Sixteen edits to an antibody against a plasmid stabilization protein

The target is a plasmid stabilization system protein from the Patescibacteria group, or possibly one domain of it. The binder is an antibody Fv, made of a heavy chain (HC) and a light chain (LC). The chemical problem is a mixed surface. Greasy helix residues lie close to a cluster of positive charge, with a few acidic residues at the edges. A binder has to bury the first, satisfy the second and avoid upsetting either.

Target: MQHFLSKQFEKSFSKLSRGVKSKAIGQLTIFVVDHMDVRLNNHSLAGKWSNYRSINITGNIRAIYIEVNENTARFVDIGSHPKLYG

Starting design: VH: EVQLVESGGDLVKPGGSLKLSCAASGFTFSSYSMSWVRQTPDKRLEWVATISDDGSYTYYPDTVKGRFTISRDNAKNTLYLQMSSLKSEDTAMYYCTRTDMPVSDDDPMKAYWGQGTSVTVSS VL: NIMMTQSPSSLAVSAGEKVTMNCKSSQSSSYASILGNLFAWYQQKPGQSPKLLIYWASYRASGVPDRFTGSGSGTDFTLTISSVQTEDLAVYYCHQTSFTPPSTFGGGTKLEIK

The predicted pose of the binder on its target:
């Protein structure tokens, strides 16, 4: 799966702690190999994020993306549950 | 103390096969992904293979894909590299490596390399 | 594949001098802000295995002296040694990972002390 990172994703990523950045890099690595790997908890979203998907970074940090086409994902934000959904 | 000790390097003819081993000690081997990196005679460093902690995922560059197989035996704390269809360009020092991502300001990135085992592919 | 271009290929300086070496990645600009979090410098002294020197472009690994400074972002990275010591004789390699599978080293910069 090809993927791109939006400017908002990059901005949000830059504010993460070192340990959370390490976990984010690890989860994105898994995503590129197999975006449906069970460790990602990849699932569709509803409400304001309709048409978007979420993968887990930590217990409370998520990365949000949209499928641009069958083989390409665009990550649009990363953050805690309150930041993303609140 | 983390230790990685490679063995099994030898002189082999083109088209031959060789299996390298890396004995790991001083850490919980089954908790870490592991890699092989080689250094060619011109001193270039080349990543060769990576295996996940439980062995479920393996990764190779195109230069060795289909010819090399990385594997691990977590009960024996041993990493392997099975090499086949060897070519002269596979001549190198082969290093076993473990790289830990940083966790916090107080737990920085760490990289562990063995001393290497020498492979020469020559007629 | 990611290509890592290091320059210069070699240099010789006197002890106490400042040294700068460079590394450029061919990796896509779509990763620009996090490429530093995939970037490292390694030091290999004669007869030794490589040793991690700088990670994430600018963080010193454990036990690395202050004279070693990494900088850069995007695709352009620099290692600086502010006052070279005789024990700094080594080849220096830049290294960048991708999320998968290519992990690529630069060709190295050989540092000699006059």
């Amino acid at each position: 799966m090809q993927h791109f990172l939006s400017k908002q994703f990059e901005k949000s990523f830059s504010k993460l702690s070192r340990g959370v950045k390490s976990k984010a890099i690890g989860q994105l690595t898994i995503f590129v190999v197999d975006h449906m790997d069970v460790r990602l908890n990849n699932h569709s979203l509803a409400g304001k994020w309709s048409n978007y998907r979420s993968i887990n970074i930590t217990g409370n940090i998520r990365a949000i993306y949209i499928e641009v086409n069958e083989n390409t994902a665009r990550f649009v934000d990363i953050g805690s549950h309150p930041k993303l959904y609140g | 103390e983390v230790q990685l000790v490679e063995s099994g390097g030898d002189l082999v003819k083109p088209g031959g096969s060789l299996k390298l081993s890396c004995a790991a000690s001083g850490f919980t081997f089954s908790s870490y992904s592991m890699s092989w990196v080689r250094q060619t005679p011109d001193k270039r460093l080349e990543w060769v293979a990576t295996i996940s902690d439980d062995g479920s995922y393996t990764y190779y560059p195109d230069t060795v894909k289909g010819r090399f197989t990385i594997s691990r035996d977590n009960a024996k704390n041993t990493l392997y590299l099975q090499m086949s269809s060897l070519k002269s360009e596979d001549t190198a020092m082969y290093y076993c490596t473990r790289t830990d991502m940083p966790v916090s300001d107080d737990d920085p990135m760490k990289a562990y390399w063995g001393q290497g085992t020498s492979v020469t592919v020559s007629s | 594949n990611i290509m890592m271009t290091q320059s210069p290929s070699s240099l010789a300086v006197s002890a106490g001098e400042k040294v700068t070496m460079n590394c450029k990645s061919s990796q896509s600009s779509s990763y620009a802000s996090i490429l530093g979090n995939l970037f490292a410098w390694y030091q290999q002294k004669p007869g030794q295995s490589p040793k991690l020197l700088i990670y994430w472009a600018s963080y010193r690994a454990s036990g690395v002296p202050d004279r070693f400074t990494g900088s850069g972002s995007g695709t352009d990275f620099t290692l600086t040694i502010s006052s070279v010591q005789t024990e700094d004789l080594a080849v220096y390699y830049c290294h960048q990972t991708s999320f998968t599978p290519p992990s690529t080293f630069g060709g190295g910069t050989k540092l000699e002390i006059k």

Numbering runs sequentially along each chain, so HC P102 and LC P102 are different residues. The structures and the binding verdicts below are all computed; nothing here was measured.

In the starting model, LC F99 and LC I34 cover the greasy patch around target F13, I25 and L28. Target R18 is ringed by LC Y55, W56 and Y59 and forms a salt bridge with HC D105. HC Y57 reaches target D37. Each variant is compared with the template, meaning the best design so far.

Variant 1. Gain, loss or no change from LC F99W? F99 sits in CDR-L3 and packs on target H3, I25 and L28, so the edit trades one aromatic ring for a larger one. Result: Loss, and a large one by prediction. The model no longer settles on a dependable way of docking, so the new contacts can't be read. Tryptophan is also greasy, so its extra bulk is the likelier problem. The template stays as it was.

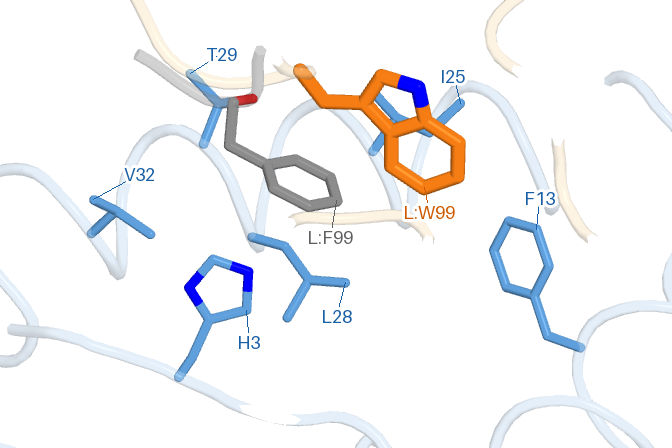
LC F99W, with the old side chain in gray, the new one in orange and target residues H3, F13, I25, L28, T29 and V32 in blue. These views use one predicted model apiece and draw its polar contacts as dashes; the discussion ignores those that don't recur across predictions.

Variant 2. Any predicted binding penalty from LC W56Y? W56, in CDR-L2, lies across target R18, K21 and S22. Tyrosine keeps an aromatic ring but is smaller. Result: Yes, a large penalty. Again the modelled complex loses its reliable placement. Tyrosine probably covers too little of this stretch to replace tryptophan. The template is unchanged.

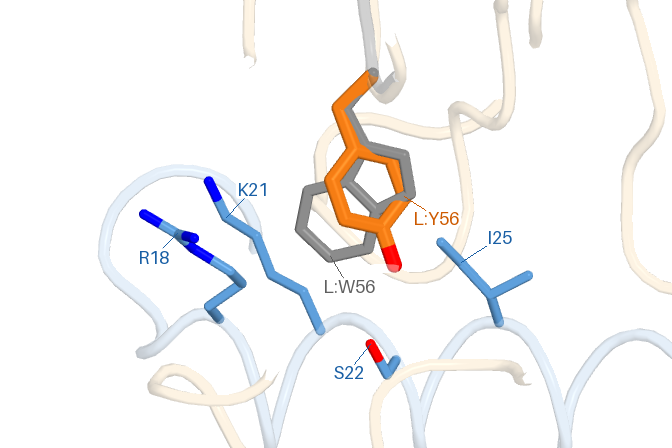
LC W56Y laid onto the earlier design's pose, with target residues R18, K21, S22 and I25.

Variant 3. I only have budget for variants predicted to improve binding. Does LC Y59E qualify? Y59 is another CDR-L2 residue, and it packs on target R18. Glutamate would swap that ring for a negative charge beside a positive one. Result: It doesn't; predicted binding goes down sharply. No trustworthy arrangement emerges, so there is no sign of a new salt bridge. The opposite charge apparently doesn't make up for the lost aromatic surface. The template stands.

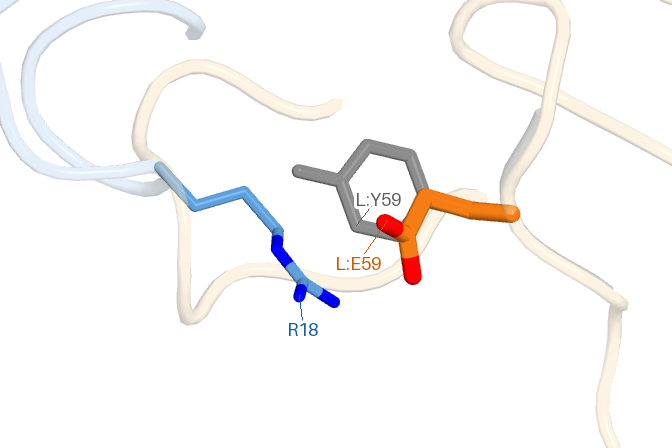
LC Y59E laid onto the earlier design's pose, with target residue R18.

Variant 4. Gain, loss or no change from HC S104R? S104 is in CDR-H3, where its backbone hydrogen-bonds to target R18. The edit puts a long, positive side chain there. Result: Loss, again large in the prediction. The docking becomes too uncertain to read contacts from. Two arginines close together would repel, which may be the cause. The template carries on without this edit.

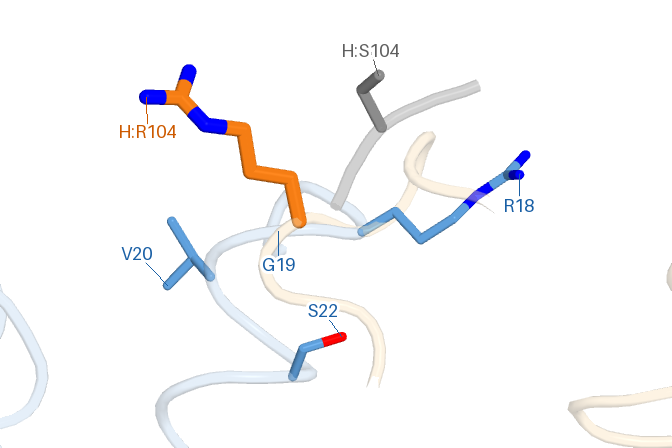
HC S104R laid onto the earlier design's pose, with target residues R18, G19, V20 and S22.

Variant 5. Any predicted binding penalty from LC P102T? This proline is in CDR-L3, and it makes no lasting contact with the target. Threonine is similar in size but polar. Result: None; it's a predicted bonus, and a clear one. T102 doesn't touch the target steadily either. Nearby, LC P101 now packs on target T29, while the HC S104 backbone bond to R18 disappears. The new P101 contact may help, though the contacts don't settle the matter. P102T joins the template.

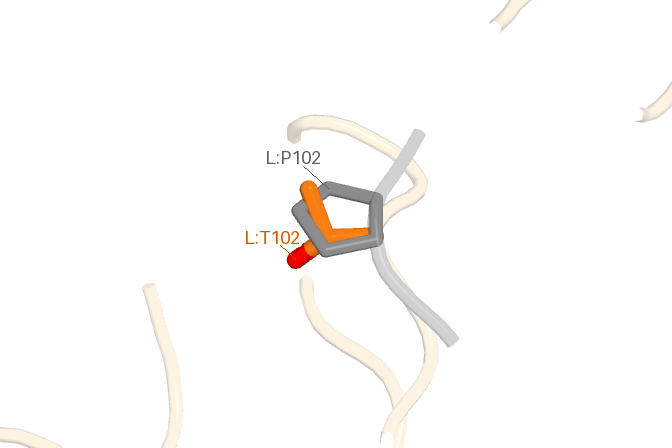
LC P102T, with no target residue close enough to be drawn.

Variant 6. I only have budget for variants predicted to improve binding. Does HC V103E qualify? V103, in CDR-H3, pairs with target G19 backbone to backbone. The edit replaces a greasy side chain with an acidic one. Result: It doesn't; predicted binding is flat. E103 keeps the same backbone bond, while LC A32 loses its backbone bond to target E10. A contact made through the backbone can survive a change of side chain, which fits the small effect. The template keeps V103.

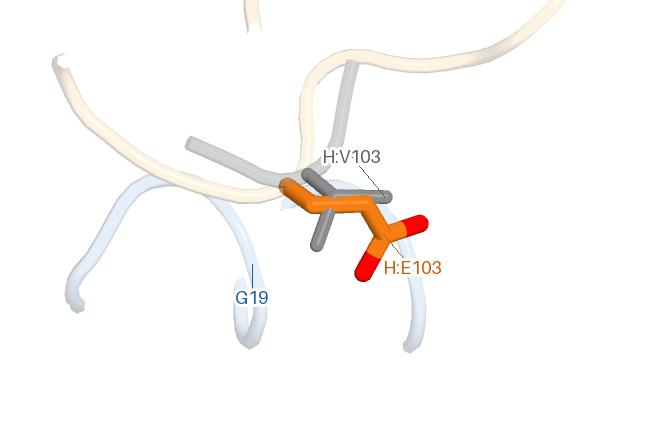
HC V103E, with target residue G19.

Variant 7. Gain, loss or no change from HC P102V? This is the heavy-chain proline, in CDR-H3. It packs on target R18, and its backbone hydrogen-bonds to target S22. Valine is also greasy, but it lacks proline's rigid ring. Result: Loss, a large one as modelled. The complex has no dependable placement, so nothing can be said about V102's contacts. Since valine is nonpolar too, lost greasiness is a poor explanation; the loss of proline's stiffness is a possible one. The template remains the same.

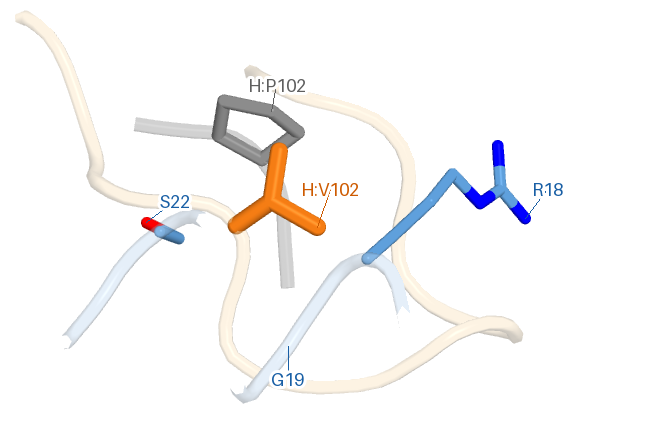
HC P102V, with target residues R18, G19 and S22.

Variant 8. Any predicted binding penalty from LC F99R? F99 still packs on target H3, I25 and L28. This time the replacement is long and positively charged. Result: Yes, and it is severe. The model can't place the two proteins with any assurance. A charge is costly to bury against isoleucine and leucine, so this probably asks too much of a greasy pocket. The template keeps F99.

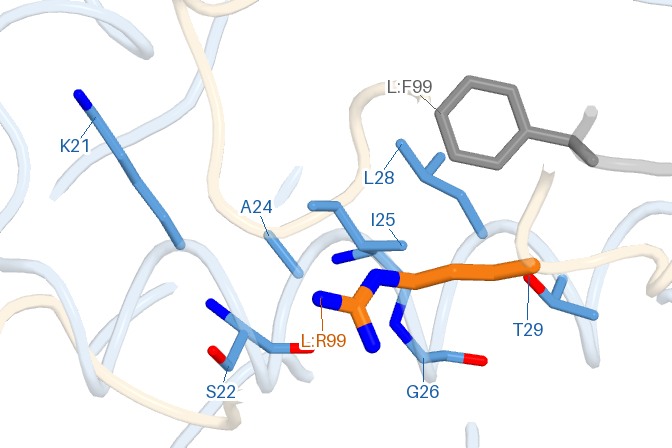
LC F99R laid onto the earlier design's pose, with target residues K21, S22, A24, I25, G26, L28 and T29.

Variant 9. I only have budget for variants predicted to improve binding. Does LC A32G qualify? A32 is in CDR-L1, and its backbone hydrogen-bonds to target E10. Glycine removes the only side-chain carbon. Result: It qualifies; predicted binding goes up plainly. Yet G32 makes only a glancing contact with E10, and neighboring LC S33 loses its side-chain bond to the same residue. On contacts alone this should look weaker, so they don't explain the gain. A32G joins P102T in the template.

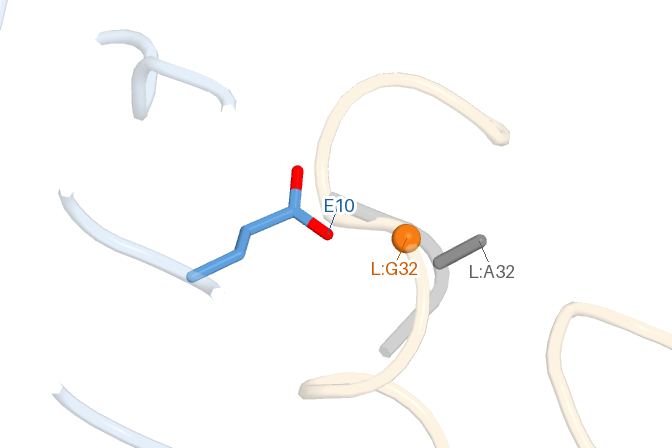
LC A32G, with target residue E10.

Variant 10. Gain, loss or no change from HC V103E, now that the template has changed? V103 still pairs with target G19 through the backbone. Result: No change worth counting, by prediction. This time E103 only grazes G19, so the backbone bond is gone. Elsewhere, HC Y57 gains a hydrogen bond to target D34, and LC S33 regains its side-chain bond to E10. Those gains may offset the loss. The template keeps V103.

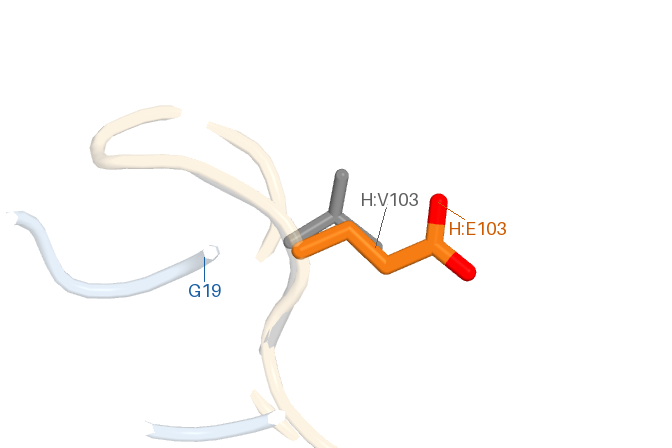
HC V103E on the updated template, with target residue G19.

Variant 11. Any predicted binding penalty from LC L35S? L35 belongs to CDR-L1 and has no lasting contact with the target. Serine is smaller and polar. Result: None; it's a clear predicted bonus. S35 makes no steady contact either, but HC Y57 now hydrogen-bonds to target D34 and LC Y31 to target H3. LC F99 gives up its packing on T29. The leucine wasn't covering any target surface, so little greasy contact was at stake; the two new bonds may account for the gain. L35S is carried forward.

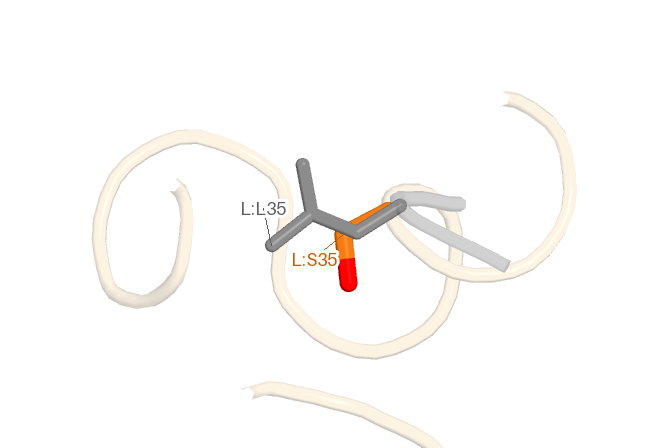
LC L35S, with no target residue close enough to be drawn.

Variant 12. I only have budget for variants predicted to improve binding. Does LC Y31S qualify? Y31, in CDR-L1, now hydrogen-bonds to target H3 and packs on both H3 and L5. Serine keeps a hydroxyl but loses the ring. Result: It doesn't; predicted binding drops a long way. S31 scarcely reaches L5, and LC I34 loses its packing on target F9 and E10. The small side chain likely can't fill the space the ring occupied. The template keeps Y31.

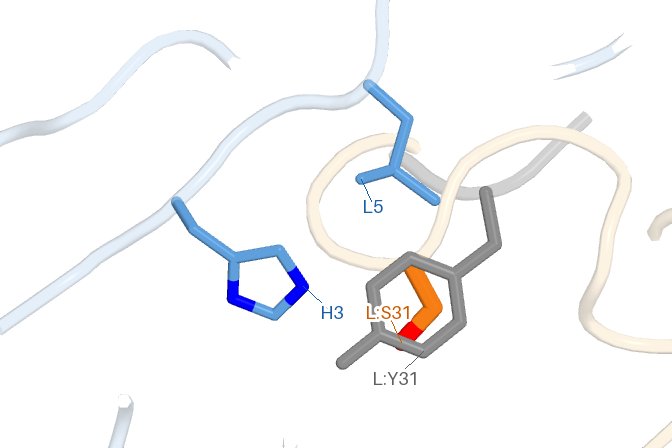
LC Y31S, with target residues H3 and L5.

Variant 13. Gain, loss or no change from LC S30E? S30 is next door in CDR-L1, and it only brushes target F4 and L5. The edit adds length and a negative charge. Result: No change to speak of in the prediction. E30 still brushes L5 but no longer F4. With so little contact before or after, the side chain probably has little to win or lose here. The template keeps S30.

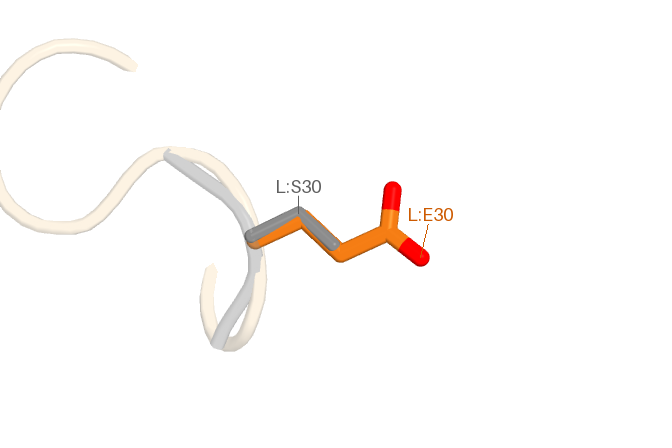
LC S30E, with no target residue close enough to be drawn.

Variant 14. Any predicted binding penalty from HC P102D? P102 still packs on target R18, with its backbone bonded to S22. Aspartate brings a negative charge to a positive neighborhood. Result: Yes, a plain penalty. D102 does find a partner, forming a salt bridge with target K23. HC V103 also packs on R18, and LC F99 on T29. But HC M101 comes away from S22 and I25, and HC Y57 stops packing on D34. The new salt bridge seems not to repay that lost packing. The template keeps P102.

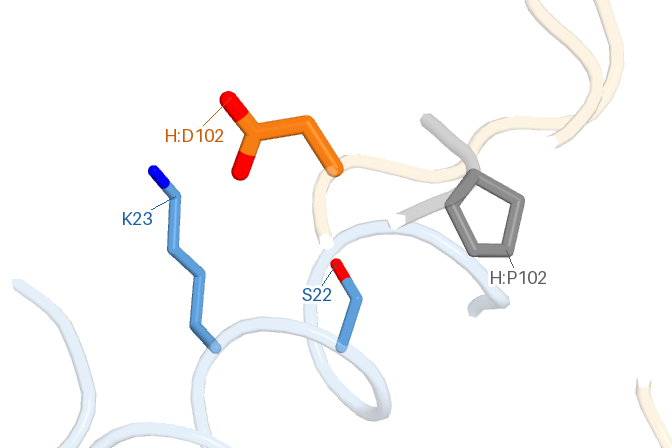
HC P102D with the old binder laid onto the new pose, and target residues S22 and K23.

Variant 15. I only have budget for variants predicted to improve binding. Does LC P101D qualify? P101, in CDR-L3, packs on target T29. Aspartate is charged where proline is nonpolar. Result: It doesn't; predicted binding falls heavily. D101 hardly meets T29. HC Y57 loses both its bond to and its packing on D34, and LC Y31 loses its bond to H3. A charge probably suits this packing position badly, though the contacts don't show why the effects spread so far. The template keeps P101.

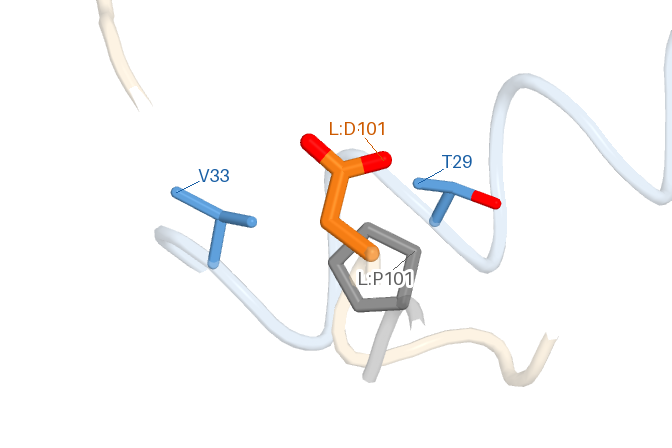
LC P101D, with target residues T29 and V33.

Variant 16. Gain, loss or no change from HC P102R? The same proline, with the same contacts to target R18 and S22, is now exchanged for a long, positive side chain. Result: Loss, and a large one in the model. R102 packs on target G26 instead. HC V103 picks up a backbone bond to S22, and LC F99 packs on T29, but HC M101 leaves S22 and I25, and HC Y57 loses its bond to D37. Positive charge near R18 is likely unwelcome, and the lost packing adds to the cost. The template keeps P102.

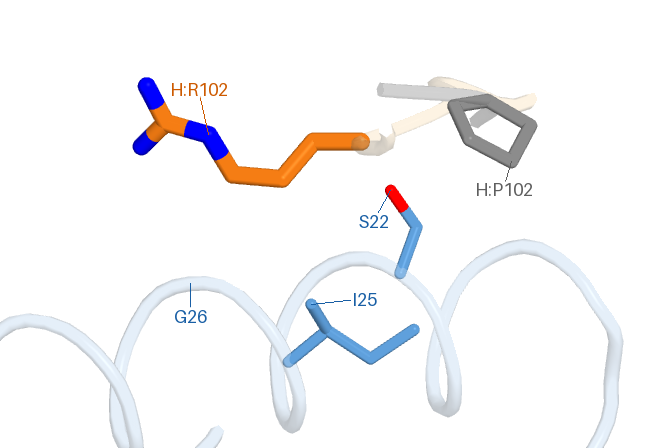
HC P102R with the old binder laid onto the new pose, and target residues S22, I25 and G26.

The best design overall is therefore the start with three light-chain edits, P102T + A32G + L35S. It is predicted to bind far better than the starting design.

Final design: VH: EVQLVESGGDLVKPGGSLKLSCAASGFTFSSYSMSWVRQTPDKRLEWVATISDDGSYTYYPDTVKGRFTISRDNAKNTLYLQMSSLKSEDTAMYYCTRTDMPVSDDDPMKAYWGQGTSVTVSS VL: NIMMTQSPSSLAVSAGEKVTMNCKSSQSSSYGSISGNLFAWYQQKPGQSPKLLIYWASYRASGVPDRFTGSGSGTDFTLTISSVQTEDLAVYYCHQTSFTPTSTFGGGTKLEIK

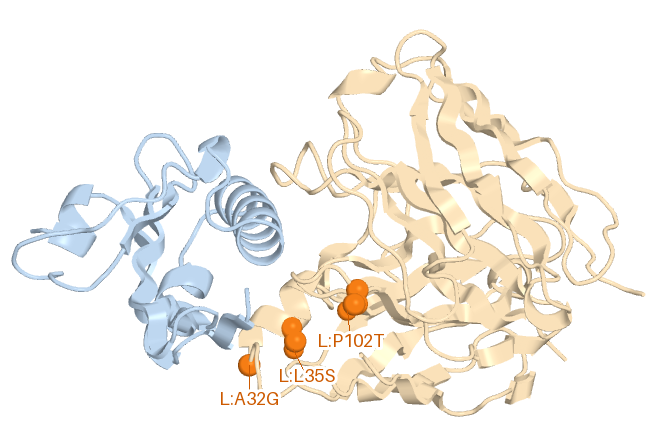
The whole final complex, with the target in pale blue, the binder in pale orange and the side chains that differ from the start as orange spheres.

What does this target want from a binder? For the greasy patch around I25 and L28, the predictions favor phenylalanine at LC 99: both a bulkier ring and a charged chain lose heavily. LC 31 wants an aromatic that can also hydrogen-bond, since tyrosine serves H3 and L5 and serine does not. Around target R18, they favor broad aromatic cover, with tryptophan at LC 56 and tyrosine at LC 59. HC D105 supplies the matching negative charge in the model, but no variant tests it.

Proline matters at two positions. At HC 102, valine, aspartate and arginine all lose, so neither greasiness nor opposite charge is enough to replace it. At LC 101, aspartate loses too, though it is the only alternative tried. Avoid adding positive charge in CDR-H3 near R18: arginine loses at both HC 102 and HC 104. The backbone bond from HC S104 to R18 seems dispensable, because it vanished in a variant that gained.

The three gains come from small or polar residues at light-chain positions with little or no side-chain contact of their own. Their benefit is predicted more clearly than it is explained. HC 103 and LC 30 tolerate glutamate without reward. The general lesson is to protect the side chains that fill the surface, and to look for improvement in the loop positions beside them.